# Shaping an antibody against a TPR-like protein from Coprinellus micaceus

The starting design is an antibody Fv that lays its VH loops across the helices of the target, a TPR-like protein from Coprinellus micaceus, while VL meets neighbouring loops.

Target: MECIMDLEESIWRLREALSLCPPGHEDLSDLLNELAWNLTSRYEAQGLVLDLEESIRLGRESLALQPVGHPGREHSLDTLAKSLHFKPENLDEALQRSRESVSLASPKRSSYCEILMNLANILLRHHERSGAADELEEAISICAEALSLWKATHPLHPKLLALQPFASLRKASFSRSDEVGA

Starting design: VH: QVQLQESGPGLVKPSETLSLTCTVSGYFILLLYSWGWIRQPPGKGLEWIGSIDPSGRTYYNPSLKTRVTISVDTSKNQFSLKLSSVTAADTAVYYCARRPSPGGSPSSYSYGGREIWGQGTMVTVSS VL: QSALTQPPSASGSPGQSVTISCTGTSSDVGRLNYVSWYQQHPGKAPKLMIYENVPANSGVPDRFSGSKSGNTASLTVSGLQAEDEADYYCSSLGSNGLLVFGGGTKLTVL

Here is the predicted structure of the unmutated complex.
């Protein structure tokens, strides 16, 4: 979406906004979450582990400011889950946070599709480690739900379509292996 | 309470530059949102002019892009519109608004319900 | 690029439901990615009623709702009341930061 130069400008700008944001401001948790999301995006582009570690710390700070019932809690959970899932030791927590995010999100909003896509991706990563067939089946079911809610015109639809065939192909490979007695 | 107030000359001569300022009270302009200008010619529909996001990037309506500049003055907590080379077609009510920031995280789109508009100011282009 | 298309007018009697359509395009800004609905009474600034199919805030009556199917977004006003007579605009925000408004629909309460 943004080039790497735009991402670096966004991060610099969000740090400035945070330095100017007084304690207790209603937007503080949202600013923390936005910075965390952009740092994880930079980690995805450049592999800088310090960005991922800072993102997790900021995501935890954001969530701490958002008790149950607080608007935006589902988004902080989603951002934190995404950051956590890049480290294998955090996959269990990533899954837990992602499931809570889905439980709070509204199916009528487009953010629900992104939250579902994140959960499906985390389930696939968790399945790769655990081998649990029910996690793969759940990921496929989640992709189907997201596709039924969002049509080809949505900007995330191509990414979701790519994820669904991958999960289906892995299920077919897994099932065929069982039949052959591998 | 967050409030937006448009100000500027109500009358502008053809070929000159229309210049408007939006003063924001109750919210620091550089925090989360984009800041935009929308206009409405008398008896006609709404037309988005452009926006500036928290990173300072500007987004302009392609039909107006060559004539539009949007800028921020953080010391006065204001943002401004300049529209050059005006004609009678630019006669409209001009609104400023706090808008969701495009291209951010998924959570940035949840801010759409937090949009705030000014009351609007009429600008007439006439000799 | 194409704009959002709305019918120029709609009408209904008190207590009925009225649906106003907003048809987009294949362009990024016209794809209805993030749809808003505005109500505007004469001489007033537009008021955001619906964002992404739900009331924008607790001050918006529950009888206003949105939906989207294919490349068409819809605003439904149920239990029509006299004060609902106004102009209604849809908007779509593109992933590239561009915004477009529909041409507006004048709703008349008969």
């Amino acid at each position: 979406m943004e080039c790497i130069m735009d991402l670096e400008e966004s991060i610099w700008r969000l740090r400035e906004a945070l330095s100017l944001c007084p304690p207790g401001h209603e937007d503080l948790s949202d600013l923390l979450n936005e910075l965390a999301w952009n740092l994880t995006s930079r980690y995805e582009a450049q592999g800088l582990v310090l960005d991922l570690e800072e993102s997790i710390r900021l995501g935890r700070e954001s969530l701490a400011l958002q008790p149950v019932g607080h608007p935006g809690r589902e988004h902080s959970l989603d951002t934190l889950a995404k950051s956590l899932h890049f480290k294998p030791e955090n996959l269990d927590e990533a899954l837990q946070r992602s499931r809570e995010s889905v439980s709070l999100a509204s199916p009528k909003r487009s953010s629900y599709c992104e939250i579902l896509m994140n959960l499906a991706n985390i389930l696939l990563r968790h399945h790769e480690r655990s081998g649990a067939a029910d996690e793969l089946e759940e990921a496929i079911s989640i992709c189907a739900e997201a596709l039924s809610l969002w049509k080809a015109t949505h900007p995330l639809h191509p990414k979701l379509l790519a994820l669904q065939p991958f999960a289906s192909l892995r299920k077919a490979s897994f099932s065929r292996s069982d039949e052959v007695g591998a | 309470q967050v409030q937006l107030q448009e100000s500027g000359p109500g009358l502008v001569k053809p070929s000159e530059t229309l210049s408007l300022t939006c003063t924001v009270s109750g919210y620091f302009i550089l925090l989360l949102y984009s800041w935009g200008w929308i206009r409405q010619p008398p008896g006609k529909g709404l037309e988005w002019i452009g926006s500036i996001d928290p990173s300072g990037r500007t987004y302009y309506n392609p039909s107006l892009k060559t004539r539009v500049t949007i800028s921020v003055d953080t010391s006065k907590n204001q943002f401004s519109l300049k529209l050059s080379s005006v004609t009678a077609a630019d006669t409209a009510v001009y609104y400023c608004a706090r808008r969701p920031s495009p291209g951010g995280s998924p959570s940035s789109y949840s801010y759409g319900g937090r949009e705030i508009w000014g009351q609007g100011t009429m600008v007439t282009v006439s000799s | 690029q194409s704009a959002l298309t709305q019918p120029p007018s709609a009408s209904g009697s008190p207590g009925q439901s009225v649906t106003i359509s907003c048809t987009g395009t294949s362009s990024d800004v016209g794809r209805l990615n993030y749809v808003s609905w505005y109500q505007q009474h004469p001489g007033k600034a537009p008021k955001l009623m619906i964002y992404e199919n739900v009331p924008a805030n607790s001050g918006v009556p529950d009888r206003f709702s949105g939906s989207k199917s294919g490349n068409t977004a819809s605003l439904t006003v149920s239990g029509l009341q006299a004060e609902d007579e106004a102009d209604y605009y849809c908007s779509s925000l593109g992933s590239n930061g561009l915004l477009v408004f529909g041409g507006g629909t004048k709703l008349t309460v008969l």

Binder residues are marked VH or VL and numbered sequentially along each chain; unmarked residues are the target's. CDR-H1 sits by R13 and D27, CDR-H2 reaches D6, CDR-H3 covers D30, E34, W37 and H75, and CDR-L2 meets K108 to S110.

Every structure and binding effect here is computed, not measured. Each mutant is compared with the reference, the best design so far.

1. Problem: VH R57 forms a salt bridge with D6, while VH S105 and the VH S108 backbone hydrogen-bond to E34. Do R to S at position 57, S to T at 105 and S to A at 108 improve or worsen binding? Solution: They are predicted to worsen it. The pose shifts and those bonds disappear, a likely cost, though no substitution can be blamed individually.

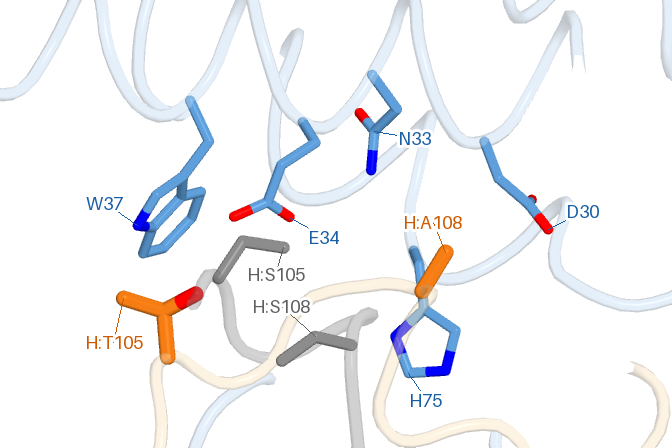
VH S105T and S108A near E34 and W37, with old side chains gray, new ones orange and target residues blue. Throughout, dashed lines are the polar contacts of just the one model drawn; the text follows the consensus of the predictions, so the two can differ.

2. Problem: VH P106 in CDR-H3 rests against W37 and E114. What verdict would you give P to Y at position 106? Solution: Unfavourable; predicted binding goes down. Tyrosine adds contact with H75 and a hydrogen bond to D78, so the contacts leave the drop unexplained. Perhaps its bulk strains the loop.

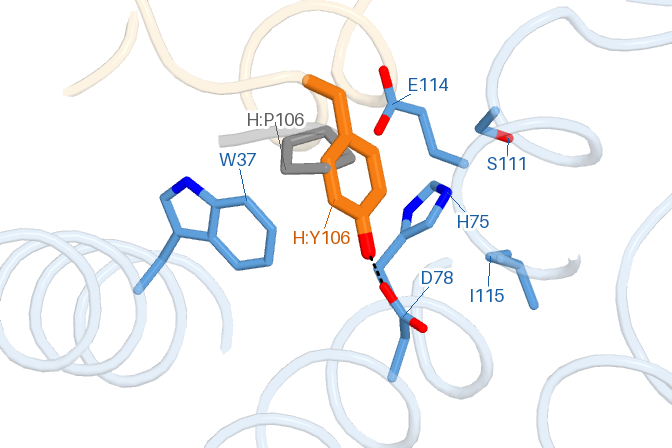
VH P106Y among W37, H75, D78 and E114.

3. Problem: VH S107 hydrogen-bonds to N33 and E34, and VH S108 and VH Y111 also bond to E34. Would the design bind better or worse after S to E at position 107, S to R at 108 and Y to M at 111? Solution: Worse, the prediction says. Arginine pairs with E34, but methionine loses touch and glutamate lands beside D30, where like charges probably repel.

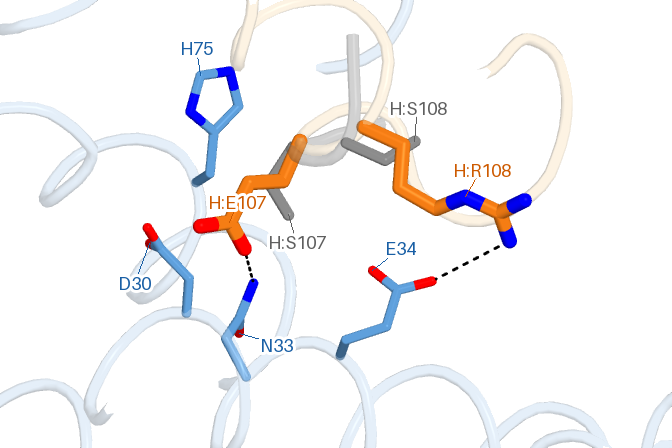
VH S107E and S108R near D30, N33 and E34.

4. Problem: The VH L30 backbone bonds to R13, VH S110 touches H75, and VL N33 touches P155. Do L to G at VH position 30, S to G at VH 110 and N to R at VL 33 help or hurt? Solution: Neither; the prediction looks neutral. The new residues make little or no contact, suggesting the old contacts contribute little.

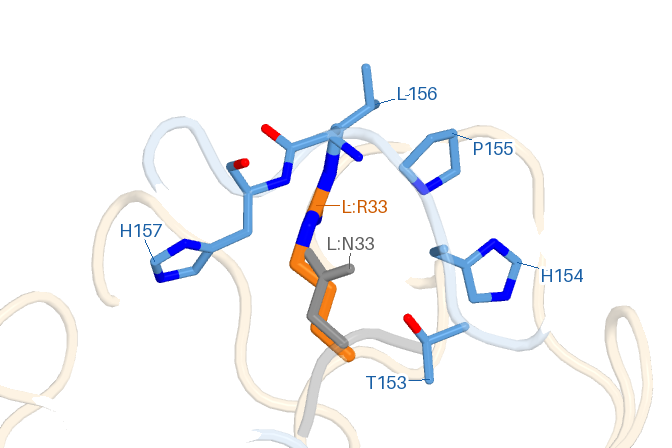
VL N33R beside H154, P155 and L156.

5. Problem: With the same R13 and P155 contacts at stake, how would you judge L to M at VH position 30 plus N to S at VL 33? Solution: Neutral; predicted binding is flat. Methionine only brushes R13 and A17, and serine makes no lasting contact. Both positions appear tolerant.

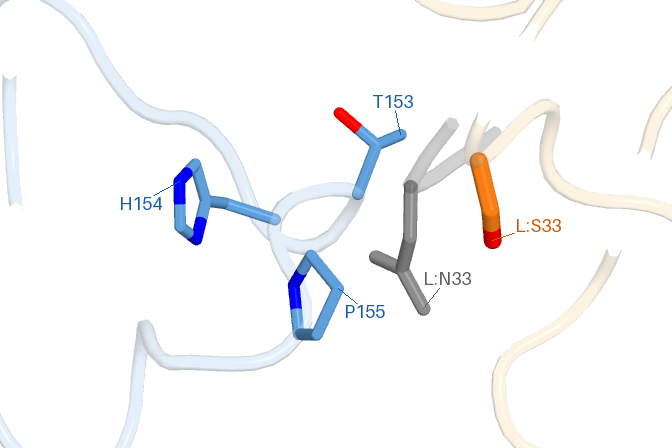
VL N33S near T153, H154 and P155.

6. Problem: VH S105 bonds to E34 and, like VH P106, lies against W37. Would binding be stronger or weaker after S to P at position 105 and P to I at 106? Solution: Far weaker, by prediction. No reliable pose emerges, so contacts cannot explain it. Moving the proline removes a hydroxyl and may reshape CDR-H3.

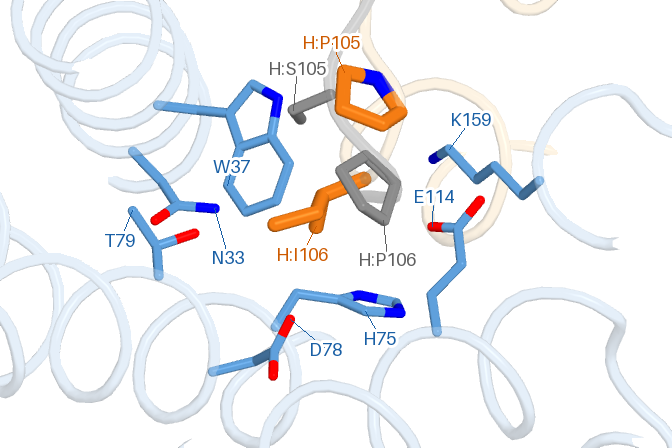
VH S105P and P106I with W37, H75 and E114.

7. Problem: VH Y33 only grazes D27, and VL S95 has no stable contact. Do Y to H at VH position 33 and S to L at VL 95 improve or worsen binding? Solution: Neither, in the model. Histidine still grazes D27 and leucine engages nothing, which probably explains the indifference.

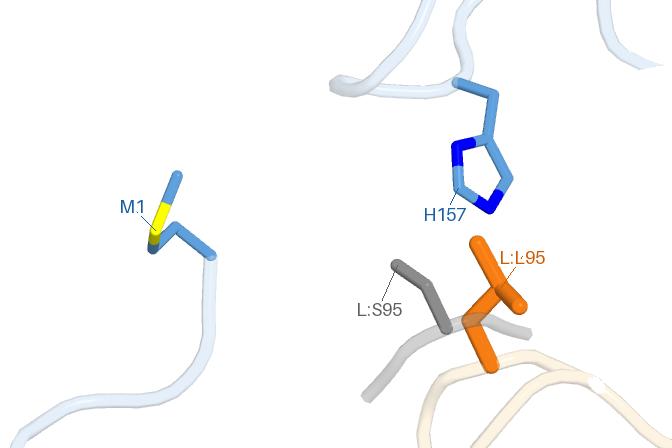
VL S95L with M1 and H157.

8. Problem: VH Y27 contacts H25 and D27, VH P106 meets W37 and E114, and VH S110 touches H75. What is your verdict on Y to H at position 27, P to A at 106 and S to R at 110? Solution: Neutral; computed binding holds level. The pose shifts, histidine bonds to D27, and arginine pairs with D78 and E114. Alanine's lost packing and a broken salt bridge to D6 may offset the gains.

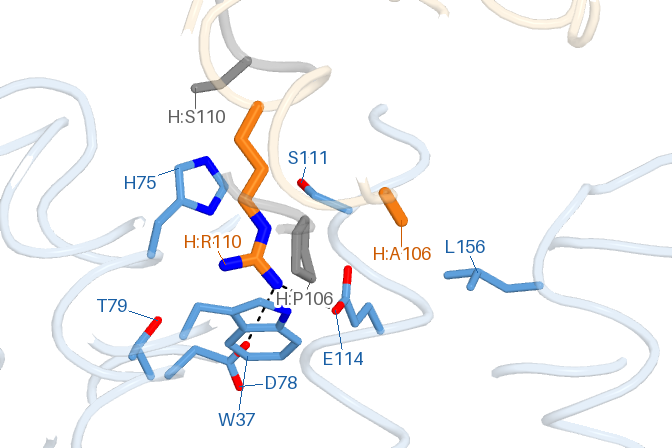
VH S110R and P106A near W37, D78 and E114.

9. Problem: VL E52 in CDR-L2 lies against R109 and hydrogen-bonds to the side chain and backbone of S110. Would the design bind better or worse after E to Y at position 52? Solution: Worse, according to the model. Tyrosine finds no stable partner and the pose shifts. A compact acid likely suits this basic loop better than a bulky ring.

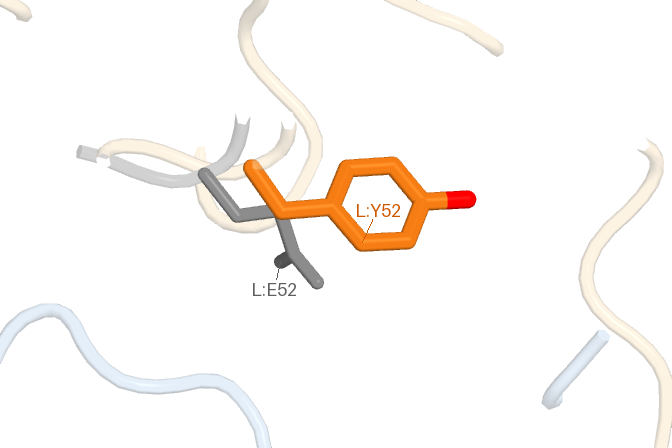
VL E52Y, with the old binder laid onto the new pose and no target residue close enough to draw.

10. Problem: VH Y111 touches D30 and bonds to E34, while VL Y34 skims S110. Do Y to K at VH position 111 and Y to F at VL 34 help or hurt? Solution: Neither; they look neutral in the prediction. Phenylalanine settles against S110. Lysine trades the E34 bond for a D30 salt bridge, plausibly an even exchange.

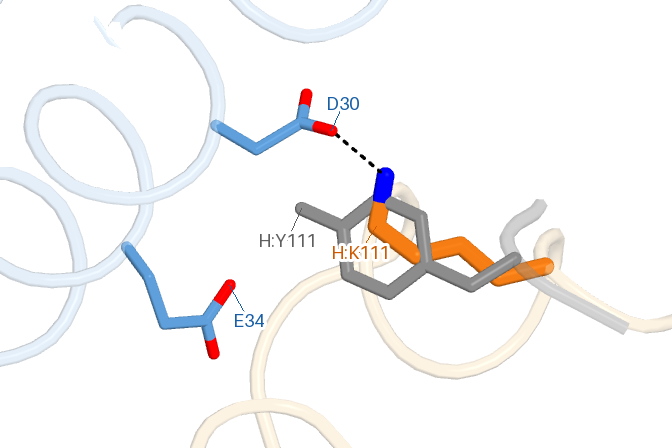
VH Y111K beside D30 and E34.

11. Problem: VL N33 touches P155, and VL E52 holds R109 and S110. What verdict would you give N to T at position 33 with E to Y at 52? Solution: Unfavourable; predicted binding falls. Threonine reaches L156, but tyrosine is again unpartnered in a shifted pose. Given mutant 9, losing the glutamate is the likely cause.

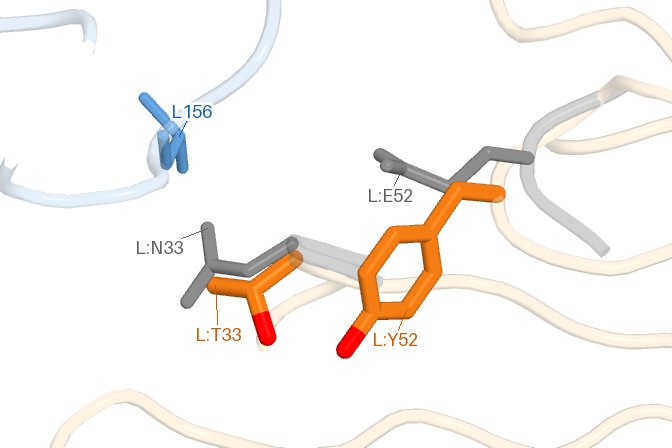
VL N33T and E52Y with L156, the old binder laid onto the new pose.

12. Problem: VH L31 touches A17, VH P54 touches R13, and both bond to R13 through their backbones. Would binding be better or worse after L to A at position 31 and P to Y at 54? Solution: Better, by prediction, and this mutant becomes the reference. Alanine meets L14, tyrosine lies against S10, and VH Y33 now bonds to D27. The pair may seat the loops more snugly, though neither is tested alone.

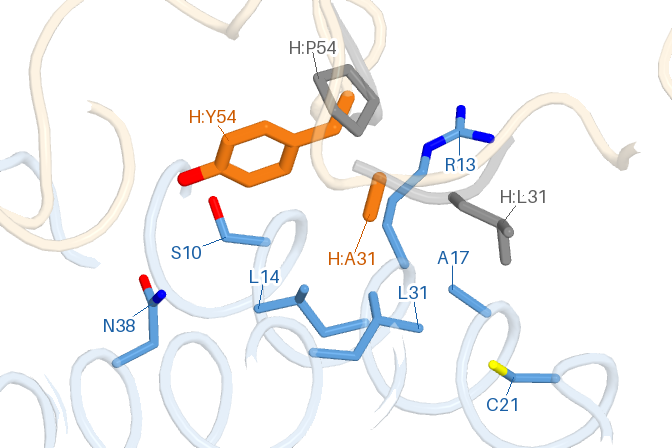
VH L31A and P54Y near S10, R13, L14 and A17.

13. Problem: VH R99 has no stable contact, VH G104 skims W37, and VH S107 bonds to N33 and E34. Do R to W at position 99, G to L at 104 and S to Y at 107 improve or worsen binding? Solution: They improve predicted binding, and all carry into the new reference. In a shifted pose, leucine contacts D6, L7, S10 and W37. Tyrosine lies against W37 and H75 and bonds to D78 and T79, while tryptophan stays off the target. Fuller packing probably helps, but the credit cannot be divided.

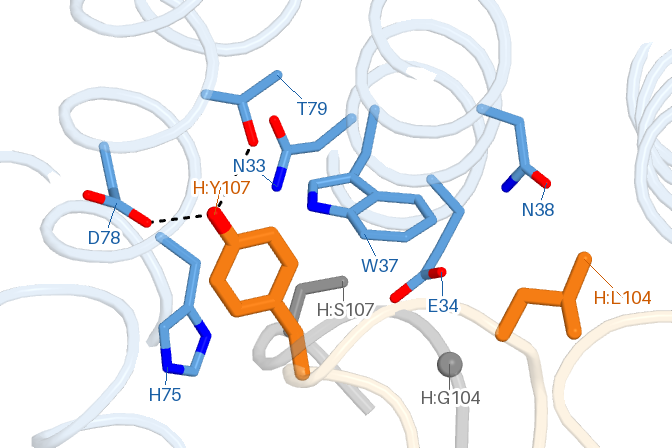
VH G104L and S107Y near W37, H75, D78 and T79.

14. Problem: VH I29 touches A17 and C21, VH L32 touches D27, L31 and E34, and VL R31 brushes K151 and T153. How would you judge I to Y at VH position 29, L to V at VH 32 and R to N at VL 31? Solution: Neutral; modelled binding is flat. Tyrosine takes over the D27 bond from VH Y33, valine keeps only E34, and asparagine touches nothing. Gains and losses seem to cancel.

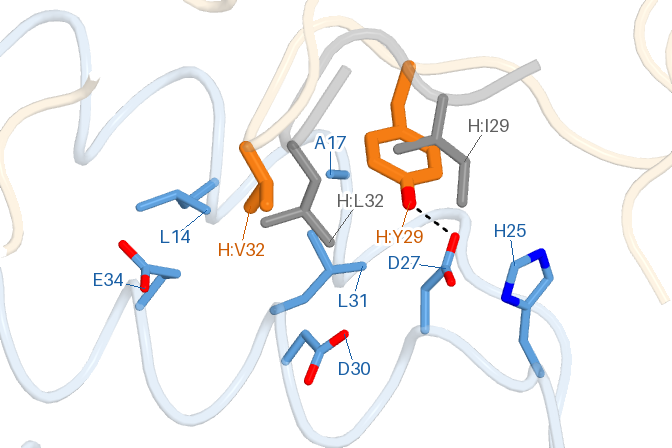
VH I29Y and L32V near A17, D27, L31 and E34.

15. Problem: VH Y27 now rests on P22 and H25. Would binding be better or worse after Y to R at position 27? Solution: Neither; it is predicted to be similar. Arginine keeps P22 and bonds to the L20 backbone, suggesting this edge accepts varied side chains.

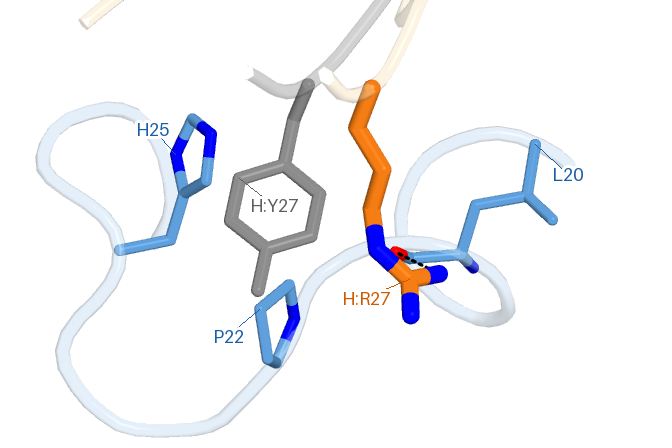
VH Y27R beside L20, P22 and H25.

16. Problem: VH Y111 lies against D30 and E34, bonding to the latter. Does Y to R at position 111 improve or worsen binding? Solution: It improves predicted binding, making this the reference. Arginine forms salt bridges with both acids. Its broad guanidinium group likely spans them, whereas lysine, in an earlier background, reaches only D30.

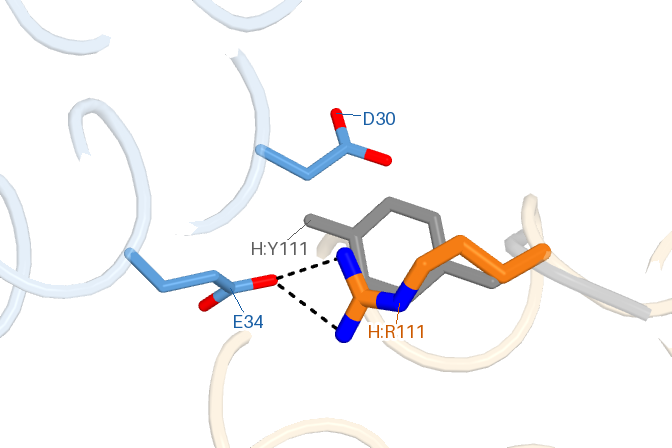
VH Y111R with D30 and E34.

Mutant 16 is the best design overall, predicted to bind far better than the start, with a confidently modelled interface. It carries VH A31, Y54, W99, L104, Y107 and R111.

Final design: VH: QVQLQESGPGLVKPSETLSLTCTVSGYFILALYSWGWIRQPPGKGLEWIGSIDYSGRTYYNPSLKTRVTISVDTSKNQFSLKLSSVTAADTAVYYCARWPSPGLSPYSYSRGGREIWGQGTMVTVSS VL: QSALTQPPSASGSPGQSVTISCTGTSSDVGRLNYVSWYQQHPGKAPKLMIYENVPANSGVPDRFSGSKSGNTASLTVSGLQAEDEADYYCSSLGSNGLLVFGGGTKLTVL

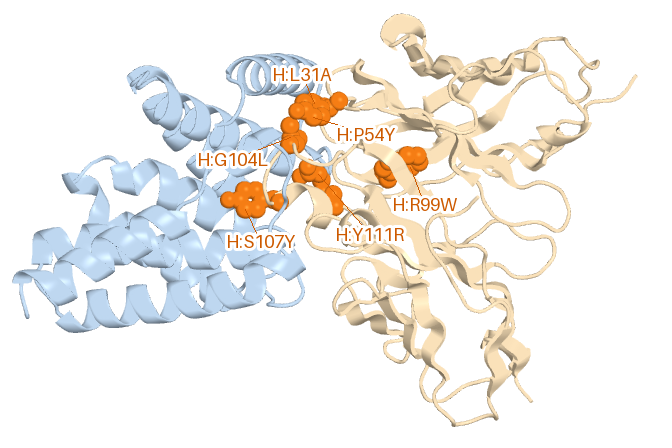
The final complex, with the target pale blue, the binder pale orange and side chains differing from the start as orange spheres.

So what does this target want? The predictions favour positive charge facing D27, D30 and E34, supplied by arginines at VH 111 and 114. Around W37, they favour keeping VH S105 and P106, flanked by leucine at 104 and a hydrogen-bonding aromatic at 107. Along the R13 helix, they favour a small residue at VH 31 paired with tyrosine at 54, with VH R57 retained opposite D6. The R109 and S110 loop appears to want glutamate at VL 52, while VH 27, VH 30 and VL 33 look flexible.

The predictions argue against tyrosine at VH 106 or VL 52 and against moving the CDR-H3 proline. Less certainly, they discourage placing an acid beside D30 or giving up hydrogen bonds to E34 without a replacement.